The target is the alpha subunit of a pyruvate/2-oxoacid:ferredoxin oxidoreductase from the Terrabacteria group, possibly a single domain of it: MSYDPANHDFMVRTRQAKIDGIEVPDLDVDDPHGDAHVLVLGWGSTYGPVTAAVRRLRAGGSSVAQAHLRHLNPFPKNLGEVLKRYDKVIVPEMNLGQLALLLRARYLIDAHSYTQVNGMPFKAEQLATTIREVLDAQ

The starting design is a 69-residue minibinder: SKERAIKRIKELIDFAKQNGILDEKAQQYLEKIYEEYRKNYDKFTEEQREKYVDIITDFLLKYMEKQQQ

The predicted pose of the binder on its target:
């Protein structure tokens, strides 16, 4: 039997998920005018900075959609449908960009990770600048 | 396209391997499922292709939960 802590933890999580029958609500999308071409998809601790960045962009006249994943397992049932509505999906991540890679593989959508090289929490101004650059390239 | 779909799954699995996300047993399991997907892609219906992608990505999601931002 393996004593690898990661292997043990994986087996415990897998059994627990099956036993619990976990269901998550559908993903809410904030797209006030229904005309955004870019979705910013946050997860985990990025909610605050992403919300602030989107607010700044909208105050400046840009139309951008926002959604947030509270849980990665399981994904909301409508996640694929939501992502496919948008020309581009920006995924701010504090890690190596694994969520964007998974979304690209699972849904074959144009998902792009934005990570900070210094590992610090996102600042809303920096994130808004990055998103505006994507918007302007449309 | 077939090439794009297979490439993106391969990229995801390679990422997980290179970053120490998978133990040896999990890696062997995913490599086996990936090879079945790749070898039989043309024979599979779209539903079967989707099922294999879901199996692989659901498996990895459980490992990735620990990497919250």
């Amino acid at each position: 039997m393996s004593y690898d802590p990661a292997n043990h933890d994986f087996m415990v999580r897998t059994r627990q998920a099956k036993i619990d029958g976990i269901e998550v609500p559908d993903l809410d999308v904030d797209d006030p005018h229904g005309d955004a071409h870019v979705l910013v998809l946050g997860w985990g601790s990025t909610y605050g900075p992403v919300t602030a960045a989107v607010r700044r962009l909208r105050a400046g006249g840009s139309s951008v959609a926002q959604a947030h994943l509270r849980h990665l397992n399981p994904f909301p049932k409508n996640l694929g449908e939501v992502l496919k509505r948008y020309d581009k999906v920006i995924v701010p991540e504090m890690n190596l960009g694994q969520l964007a890679l998974l979304l690209r593989a699972r849904y074959l959508i144009d998902a792009h990770s934005y990570t900070q090289v210094n590992g610090m929490p996102f600042k809303a101004e920096q994130l808004a600048t990055t998103i505006r650059e994507v918007l302007d390239a449309q | 396209s077939k090439e794009r779909a297979i490439k993106r799954i391969k990229e995801l699995i390679d990422f997980a391997k290179q970053n120490g996300i998978l133990d040896e047993k999990a890696q062997q399991y995913l490599e086996k499922i990936y090879e079945e997907y790749r070898k039989n892609y043309d024979k599979f219906t779209e539903e079967q292709r989707e099922k294999y992608v879901d199996i692989i990505t659901d498996f990895l999601l459980k490992y990735m939960e620990k990497q919250q931002q």

The site centres on a target helix carrying Gln98, Leu101, Leu102, Arg104, Ala105 and Arg106, bordered by loop residues including Trp43, Leu72, Phe75, Leu96 and Leu108. The binder meets it with helices 1 and 3. All structures and outcomes here come from computer prediction, not measurement. Every replacement is in the binder, and each mutant is compared with the parent, the best design so far.

## Position 8

Is the R8A mutant a better binder than the parent? No, it is predicted to be poorer. Binder Arg8 hydrogen-bonds to the backbone of target Arg104 and Ile109 and lies against Arg104, Ala105 and Leu108. Alanine reaches only Ala105, and the binder shifts. The lost contacts apparently outweigh any relief from separating two positive charges.

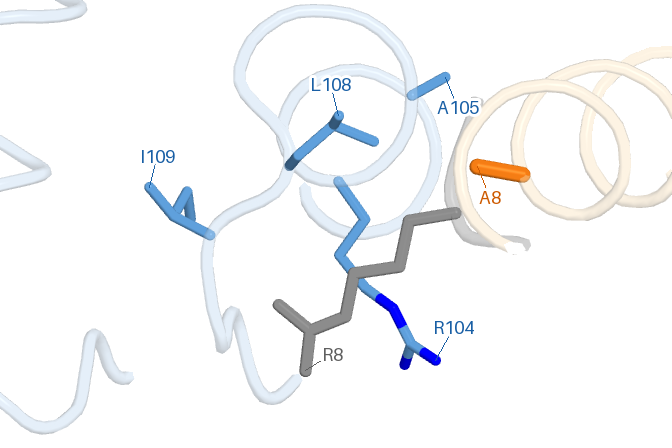
R8A beside target Arg104, Ala105, Leu108 and Ile109, with the old side chain gray, the new one orange and target residues blue. Here and below, any dashes link polar atoms that lie close in one sampled model; some don't hold up in repeat predictions, and the text doesn't count them.

## Position 12

True or false: L12A boosts affinity. False; predicted affinity stays about level. Binder Leu12 rests on target Leu101, Leu102 and Ala105, whereas alanine only grazes Leu101 and Ala105. The binder shifts and its Leu60 meets Leu102, which may compensate. The parent stays.

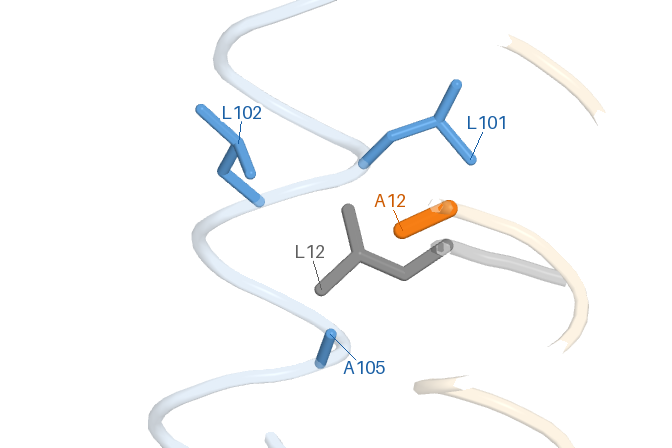
L12A with target Leu101, Leu102 and Ala105.

## Positions 12 and 15

Does L12I+F15L improve or spoil binding? It is predicted to spoil it badly. In the parent, Leu12 and Phe15 together cover target Leu96, Gln98, Leu101, Leu102 and Ala105. The mutant cannot be placed reliably, so neither its contacts nor the responsible replacement can be identified.

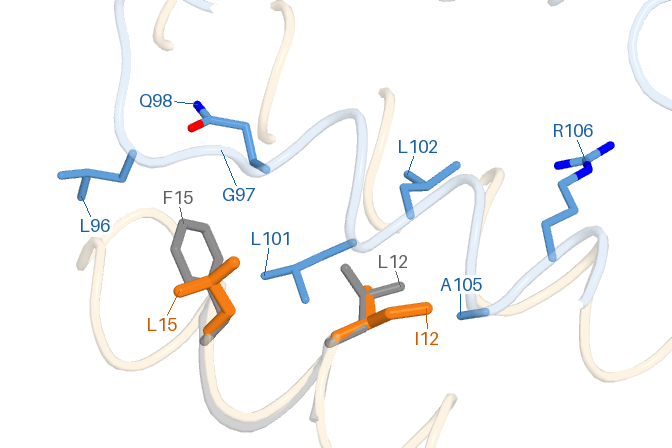
L12I+F15L laid onto the parent's pose, near target Leu96, Gln98, Leu101, Leu102 and Ala105.

## Position 8 again

Is R8K an upgrade? No, a predicted downgrade. Lysine keeps a positive charge near target Arg104 but loses arginine's backbone hydrogen bonds and its packing on that residue, so it seems to retain the cost without the benefits. In the shifted pose, binder Ala5 leaves target Leu108, while binder Leu61 gains target Asn73.

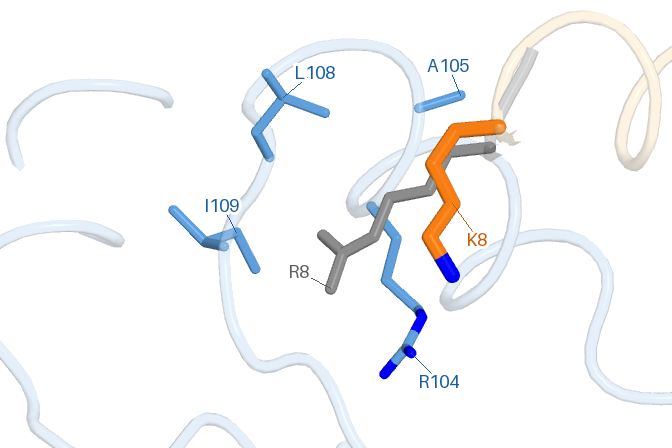
R8K with target Arg104, Ala105, Leu108 and Ile109.

## Positions 57, 62 and 67

Assume T57M+K62F+Q67H is introduced. Is binding predicted to drop? Yes, steeply. Methionine keeps Thr57's packing on target Leu102 and Arg106 but not its hydrogen bond to Arg106. Phe62 meets target Arg15, and position 67 stays out of contact. As the binder shifts, its Glu11 pairs with Arg104, but Asp58 loses its salt bridge to Arg106 and Gln68 leaves target Trp43. A weaker hold on Arg106 is a plausible cause.

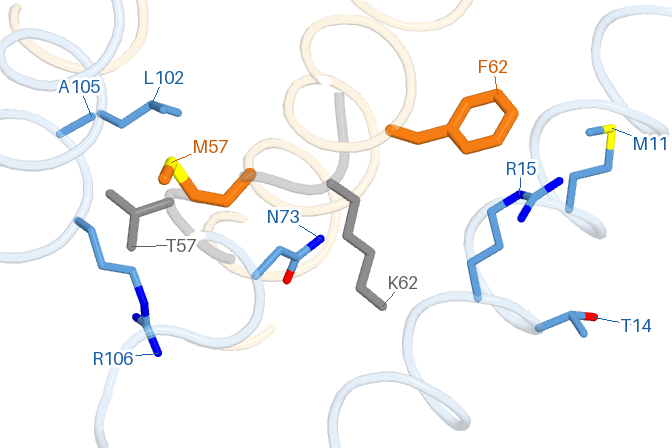
T57M+K62F with target Arg15, Asn73, Leu102 and Arg106.

## Position 63

Does Y63W make a better binder? No, it is predicted to be on par, and the parent stays. Binder Tyr63 has no lasting contact, while the larger tryptophan reaches target Gln98. The shifted binder gains a salt bridge from Glu11 to target Arg104 and trades Met64 for Leu60 on target Leu102, but its Lys62 nears the like-charged target Arg15. These changes may cancel.

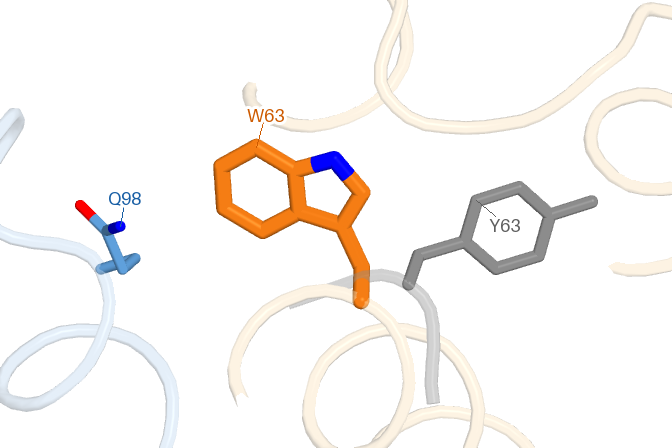
Y63W by target Gln98, with the parent laid onto the new pose.

## Position 54

True or false: D54N boosts affinity. True, predicted affinity goes up. Binder Asp54 forms a salt bridge with target Arg106; asparagine instead hydrogen-bonds to it and packs against it as the pose adjusts. Binder Asp58 already offers Arg106 a negative charge, so a neutral partner may fit better than a second acid. This mutant becomes the parent.

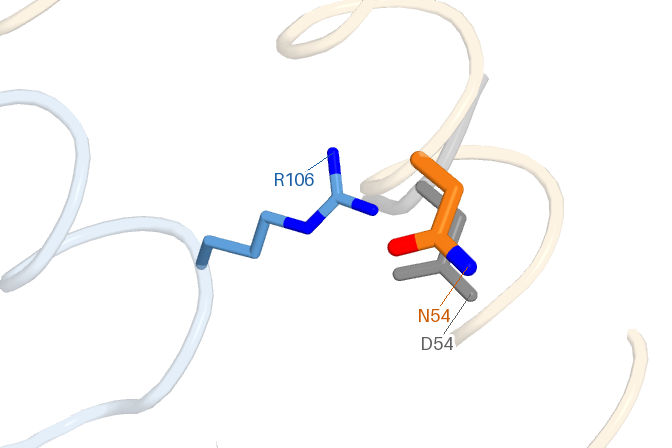
D54N with target Arg106.

## Position 15

Does F15W improve or spoil binding? It is predicted to do neither. Despite a shift in pose, tryptophan covers the same target residues as phenylalanine: Leu96, Gln98 and Leu101. The larger ring finds no new partner and is not kept.

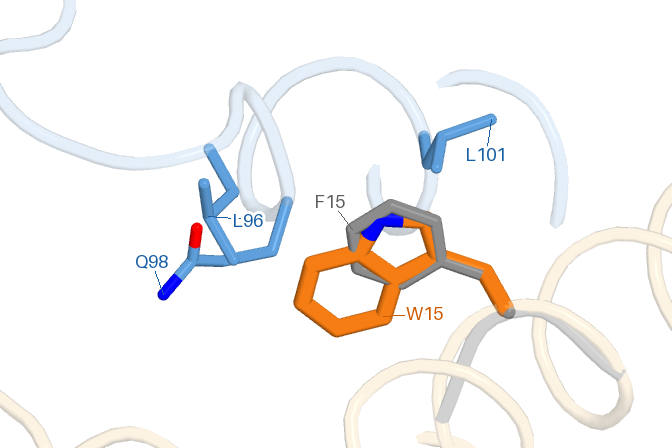
F15W by target Leu96, Gln98 and Leu101, with the parent laid onto the new pose.

## Positions 4, 12 and 57

Is R4K+L12F+T57D an upgrade? No, a severe predicted downgrade. The replacements remove Arg4, which hydrogen-bonds to the backbone of target Leu108, enlarge Leu12 against the target helix, and put a charge where Thr57 meets target Leu102 and Arg106. Any could matter, and the model finds no trustworthy pose to show which.

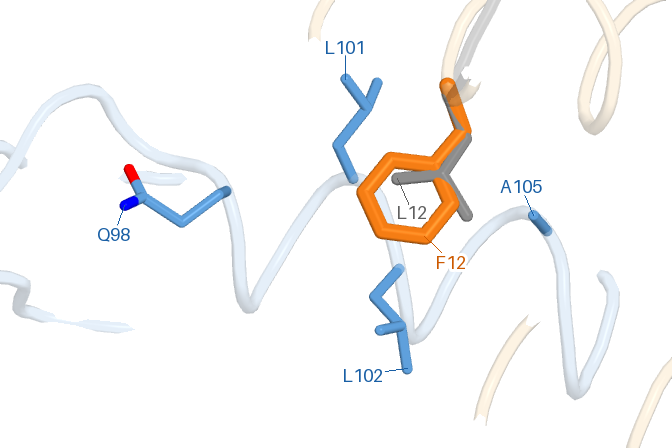
L12F laid onto the parent's pose, near target Gln98, Leu101, Leu102 and Ala105.

## Positions 8, 40 and 52

With R8A+N40K+Y52F, is binding predicted to drop? Yes. Binder positions 40 and 52 make no stable target contact before or after. Ala8 again gives up arginine's hydrogen bonds and touches only target Ala105. Since R8A also lost ground alone, it is the likely cause.

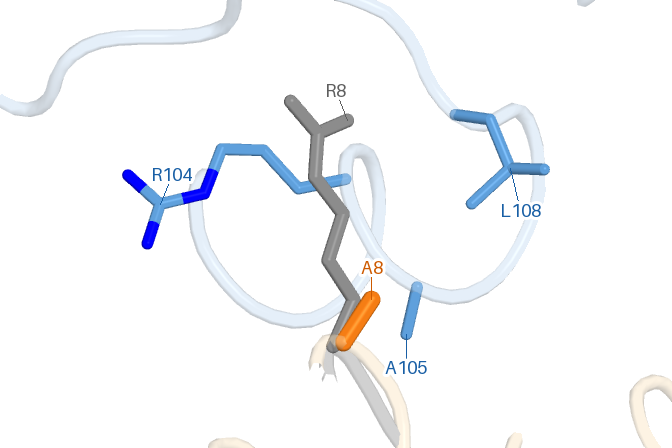
R8A by target Arg104, Ala105 and Leu108, with the parent laid onto the new pose.

## Positions 5, 12 and 62

Is A5L+L12V+K62V a better binder than the parent? No, it is predicted to be far poorer. Leu5 packs more fully on target Leu108 and Val62 meets target Arg15, but Val12 keeps only target Leu101. The binder shifts, and although its Leu60, Leu61 and Met64 gain contacts, Thr57 stops packing on target Leu102 and Arg106. Alanine was tolerated at 12, so smaller size alone is an unlikely explanation.

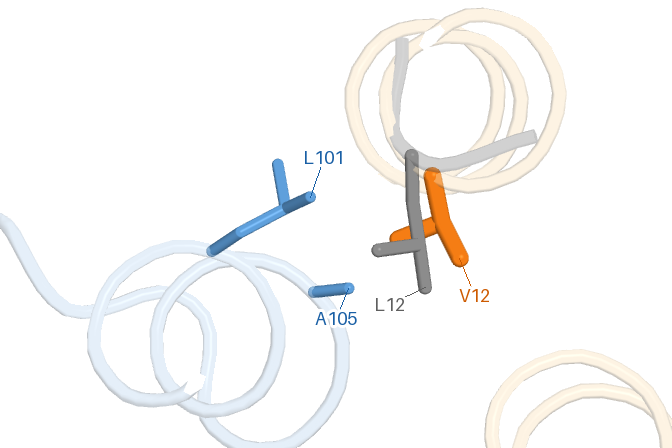
L12V by target Leu101 and Ala105, with the parent laid onto the new pose.

## Positions 8 and 15

True or false: R8E+F15H boosts affinity. True, predicted affinity rises. Glutamate gives up arginine's backbone hydrogen bonds but keeps its packing and turns the like-charge encounter with target Arg104 into a salt bridge. Binder Arg4 now bonds to the backbone of target Ile109. Histidine preserves phenylalanine's contacts and adds hydrogen bonds to target Gln98 and the Leu96 backbone. Both replacements look helpful, though neither is tested alone, and both pass into the new parent.

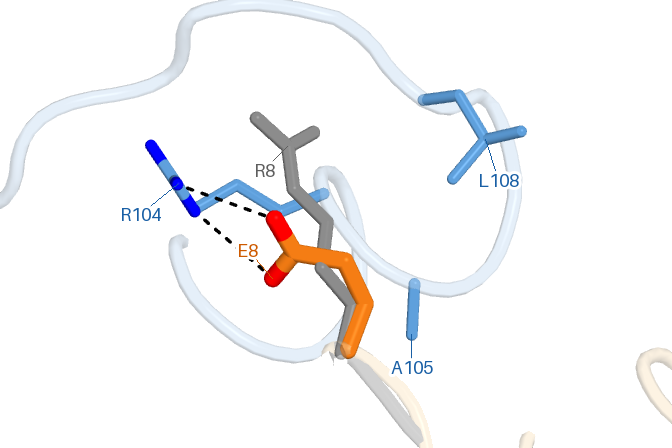
R8E by target Arg104, Ala105 and Leu108, with the previous parent laid onto the new pose.

## Positions 8, 29 and 64

Does E8S+Y29E+M64I improve or spoil binding? It is predicted to spoil it. Serine is too short and uncharged to keep the salt bridge to target Arg104, and touches only Ala105. Ile64 holds target Gln98 while exchanging Leu99 for Leu102; position 29 stays clear of the target. The shifted binder also loses Arg4's bond to Ile109 and Leu12's contact with Ala105. Shortening position 8 is the likeliest cause, as with alanine.

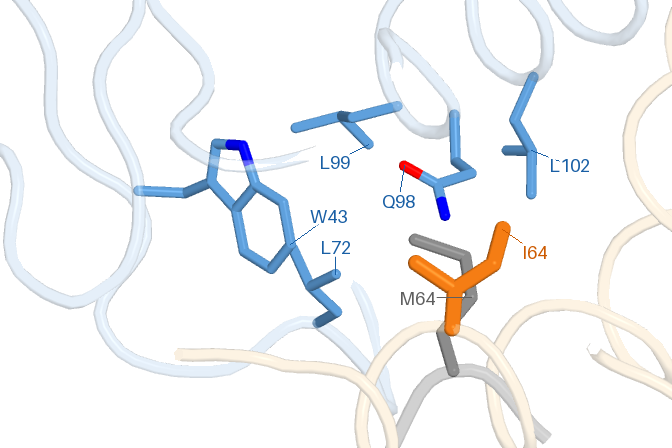
M64I with target Trp43, Leu72, Gln98, Leu99 and Leu102.

## Positions 8, 12 and 15

Is E8V+L12T+H15L an upgrade? No, a large predicted downgrade, with no dependable pose. Valine cannot form Glu8's salt bridge, leucine cannot form His15's hydrogen bonds, and threonine brings a polar group to target Leu101 and Leu102. Like isoleucine and valine, threonine branches near the backbone, which suits helices poorly and may matter at 12, though none is tested alone.

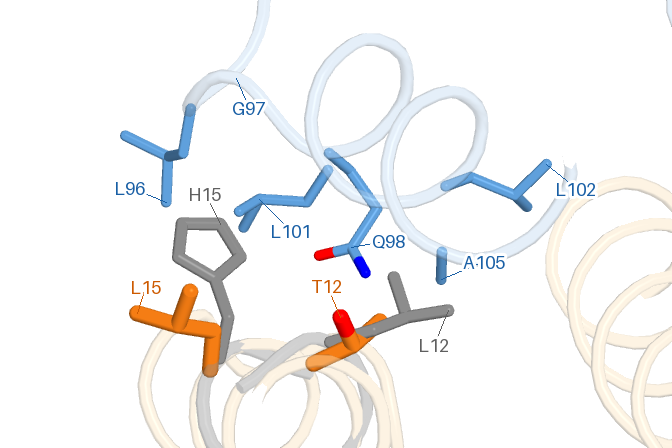
L12T+H15L laid onto the parent's pose, near target Leu96, Gln98, Leu101, Leu102 and Ala105.

## Positions 9, 11 and 12

Assume I9L+E11D+L12F is introduced. Is binding predicted to drop? Yes. Leu9 only brushes target Ala105, where isoleucine packed, and Asp11 loses a faint contact with target Leu101. Phe12 keeps most of leucine's partners but not target Gln98, and binder His15 loses its hydrogen bond to that residue. The bulky ring may disturb its neighbours.

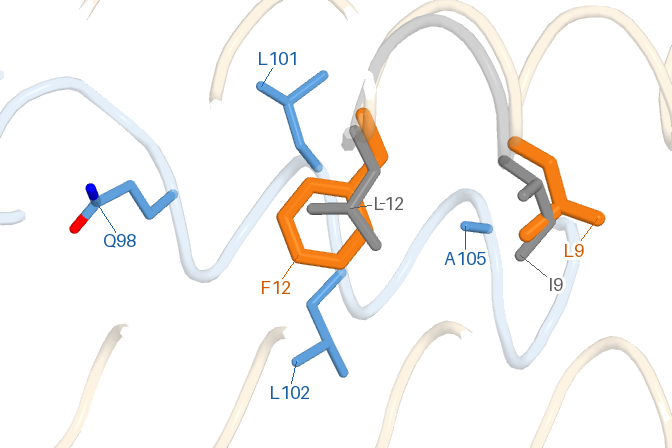
I9L+L12F with target Gln98, Leu101, Leu102 and Ala105.

## Positions 12, 60 and 65

Is L12A+L60I+E65L a better binder than the parent? Yes, it is predicted to be, and it becomes the parent. Ala12 releases target Leu102 and Ala105 but keeps Leu101, and its backbone hydrogen-bonds to Gln98. Ile60 packs on Gln98 and Leu102, where leucine only skimmed Leu102. Position 65 moves from target Asn73 to Leu72, a hydrophobic match for leucine. Binder Met64 trades target Leu99 for Trp43, and Asn54 gains packing on Arg106. L12A alone was neutral earlier, so the gain may come from the other replacements or from the combination.

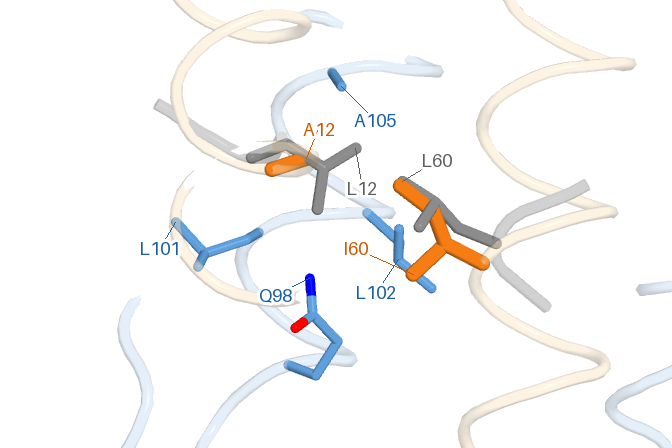
L12A+L60I with target Gln98, Leu101, Leu102 and Ala105.

## Positions 4, 15 and 55

True or false: R4V+H15M+I55V boosts affinity. False; predicted affinity falls. Val4 hardly reaches target Leu108 and loses arginine's bond to the Ile109 backbone. Met15 still touches target Gln98 and Leu101 but loses Leu96 and both of histidine's hydrogen bonds, while binder Ile21 leaves Gln98. Val55's new contact with target Val12 apparently cannot offset these losses.

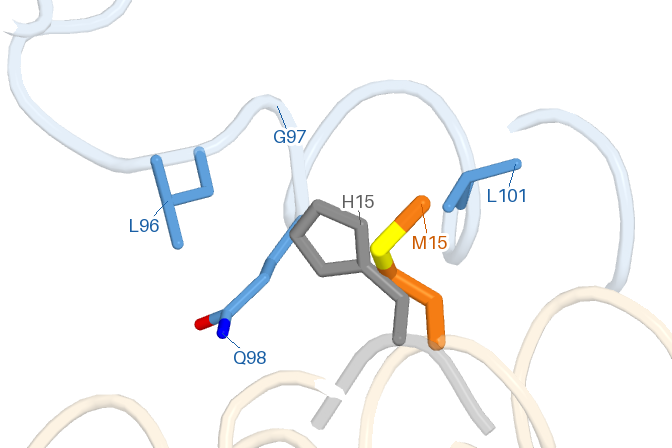
H15M with target Leu96, Gly97, Gln98 and Leu101.

## Positions 55 and 62

Does I55T+K62E improve or spoil binding? It is predicted to do neither, so the parent stays. Neither original residue holds a lasting contact. Thr55 grazes target Val12 and Gln16, and Glu62 forms a salt bridge with target Arg15. The contacts do not explain why that bridge brings no gain.

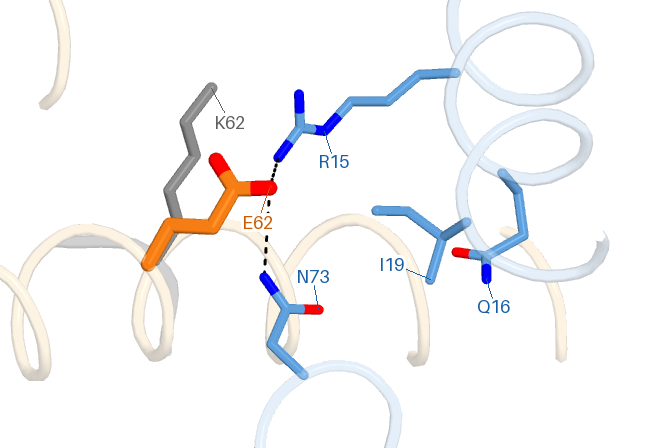
K62E with target Arg15, Gln16, Ile19 and Asn73.

## The resulting design

The best design carries R8E+L12A+F15H+D54N+L60I+E65L. It has a confidently modelled interface and is predicted to bind far better than the start.

Its sequence is: SKERAIKEIKEAIDHAKQNGILDEKAQQYLEKIYEEYRKNYDKFTEEQREKYVNIITDFILKYMLKQQQ

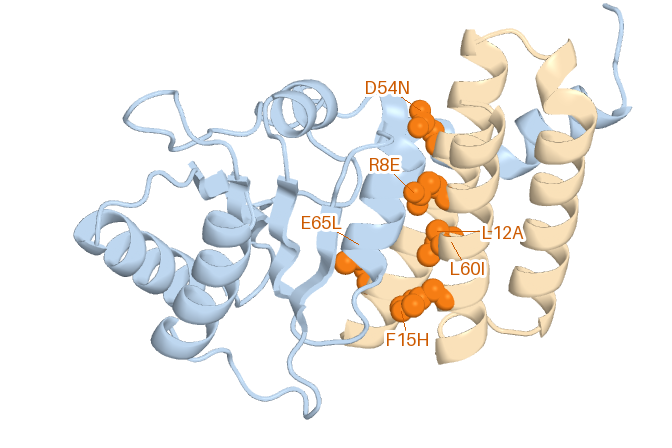
The final complex, with the target pale blue, the binder pale orange and the side chains that differ from the start as orange spheres.

## What this target wants

On binder helix 1, the predictions favor a long side chain at 8 that engages target Arg104, with glutamate in the best design and Arg4 bonding to the nearby target backbone. Position 15 suits a ring over target Leu96, Gln98 and Leu101, and histidine adds hydrogen bonds there. Position 12 accepts leucine or alanine.

On helix 3, they favor surrounding target Arg106 with neutral, polar Asn54 and Thr57 plus the charge of Asp58. Hydrophobic residues at 60, 61, 64 and 65 cover target Leu102, Phe75, Leu72 and Trp43.

They disfavor alanine or lysine at 8. On weaker evidence from combined replacements, they also disfavor serine or valine at 8, isoleucine, valine, threonine or phenylalanine at 12, leucine or methionine at 15, and replacing Arg4 or Thr57. Extra contacts from positions 55, 62 and 63 bring no predicted gain.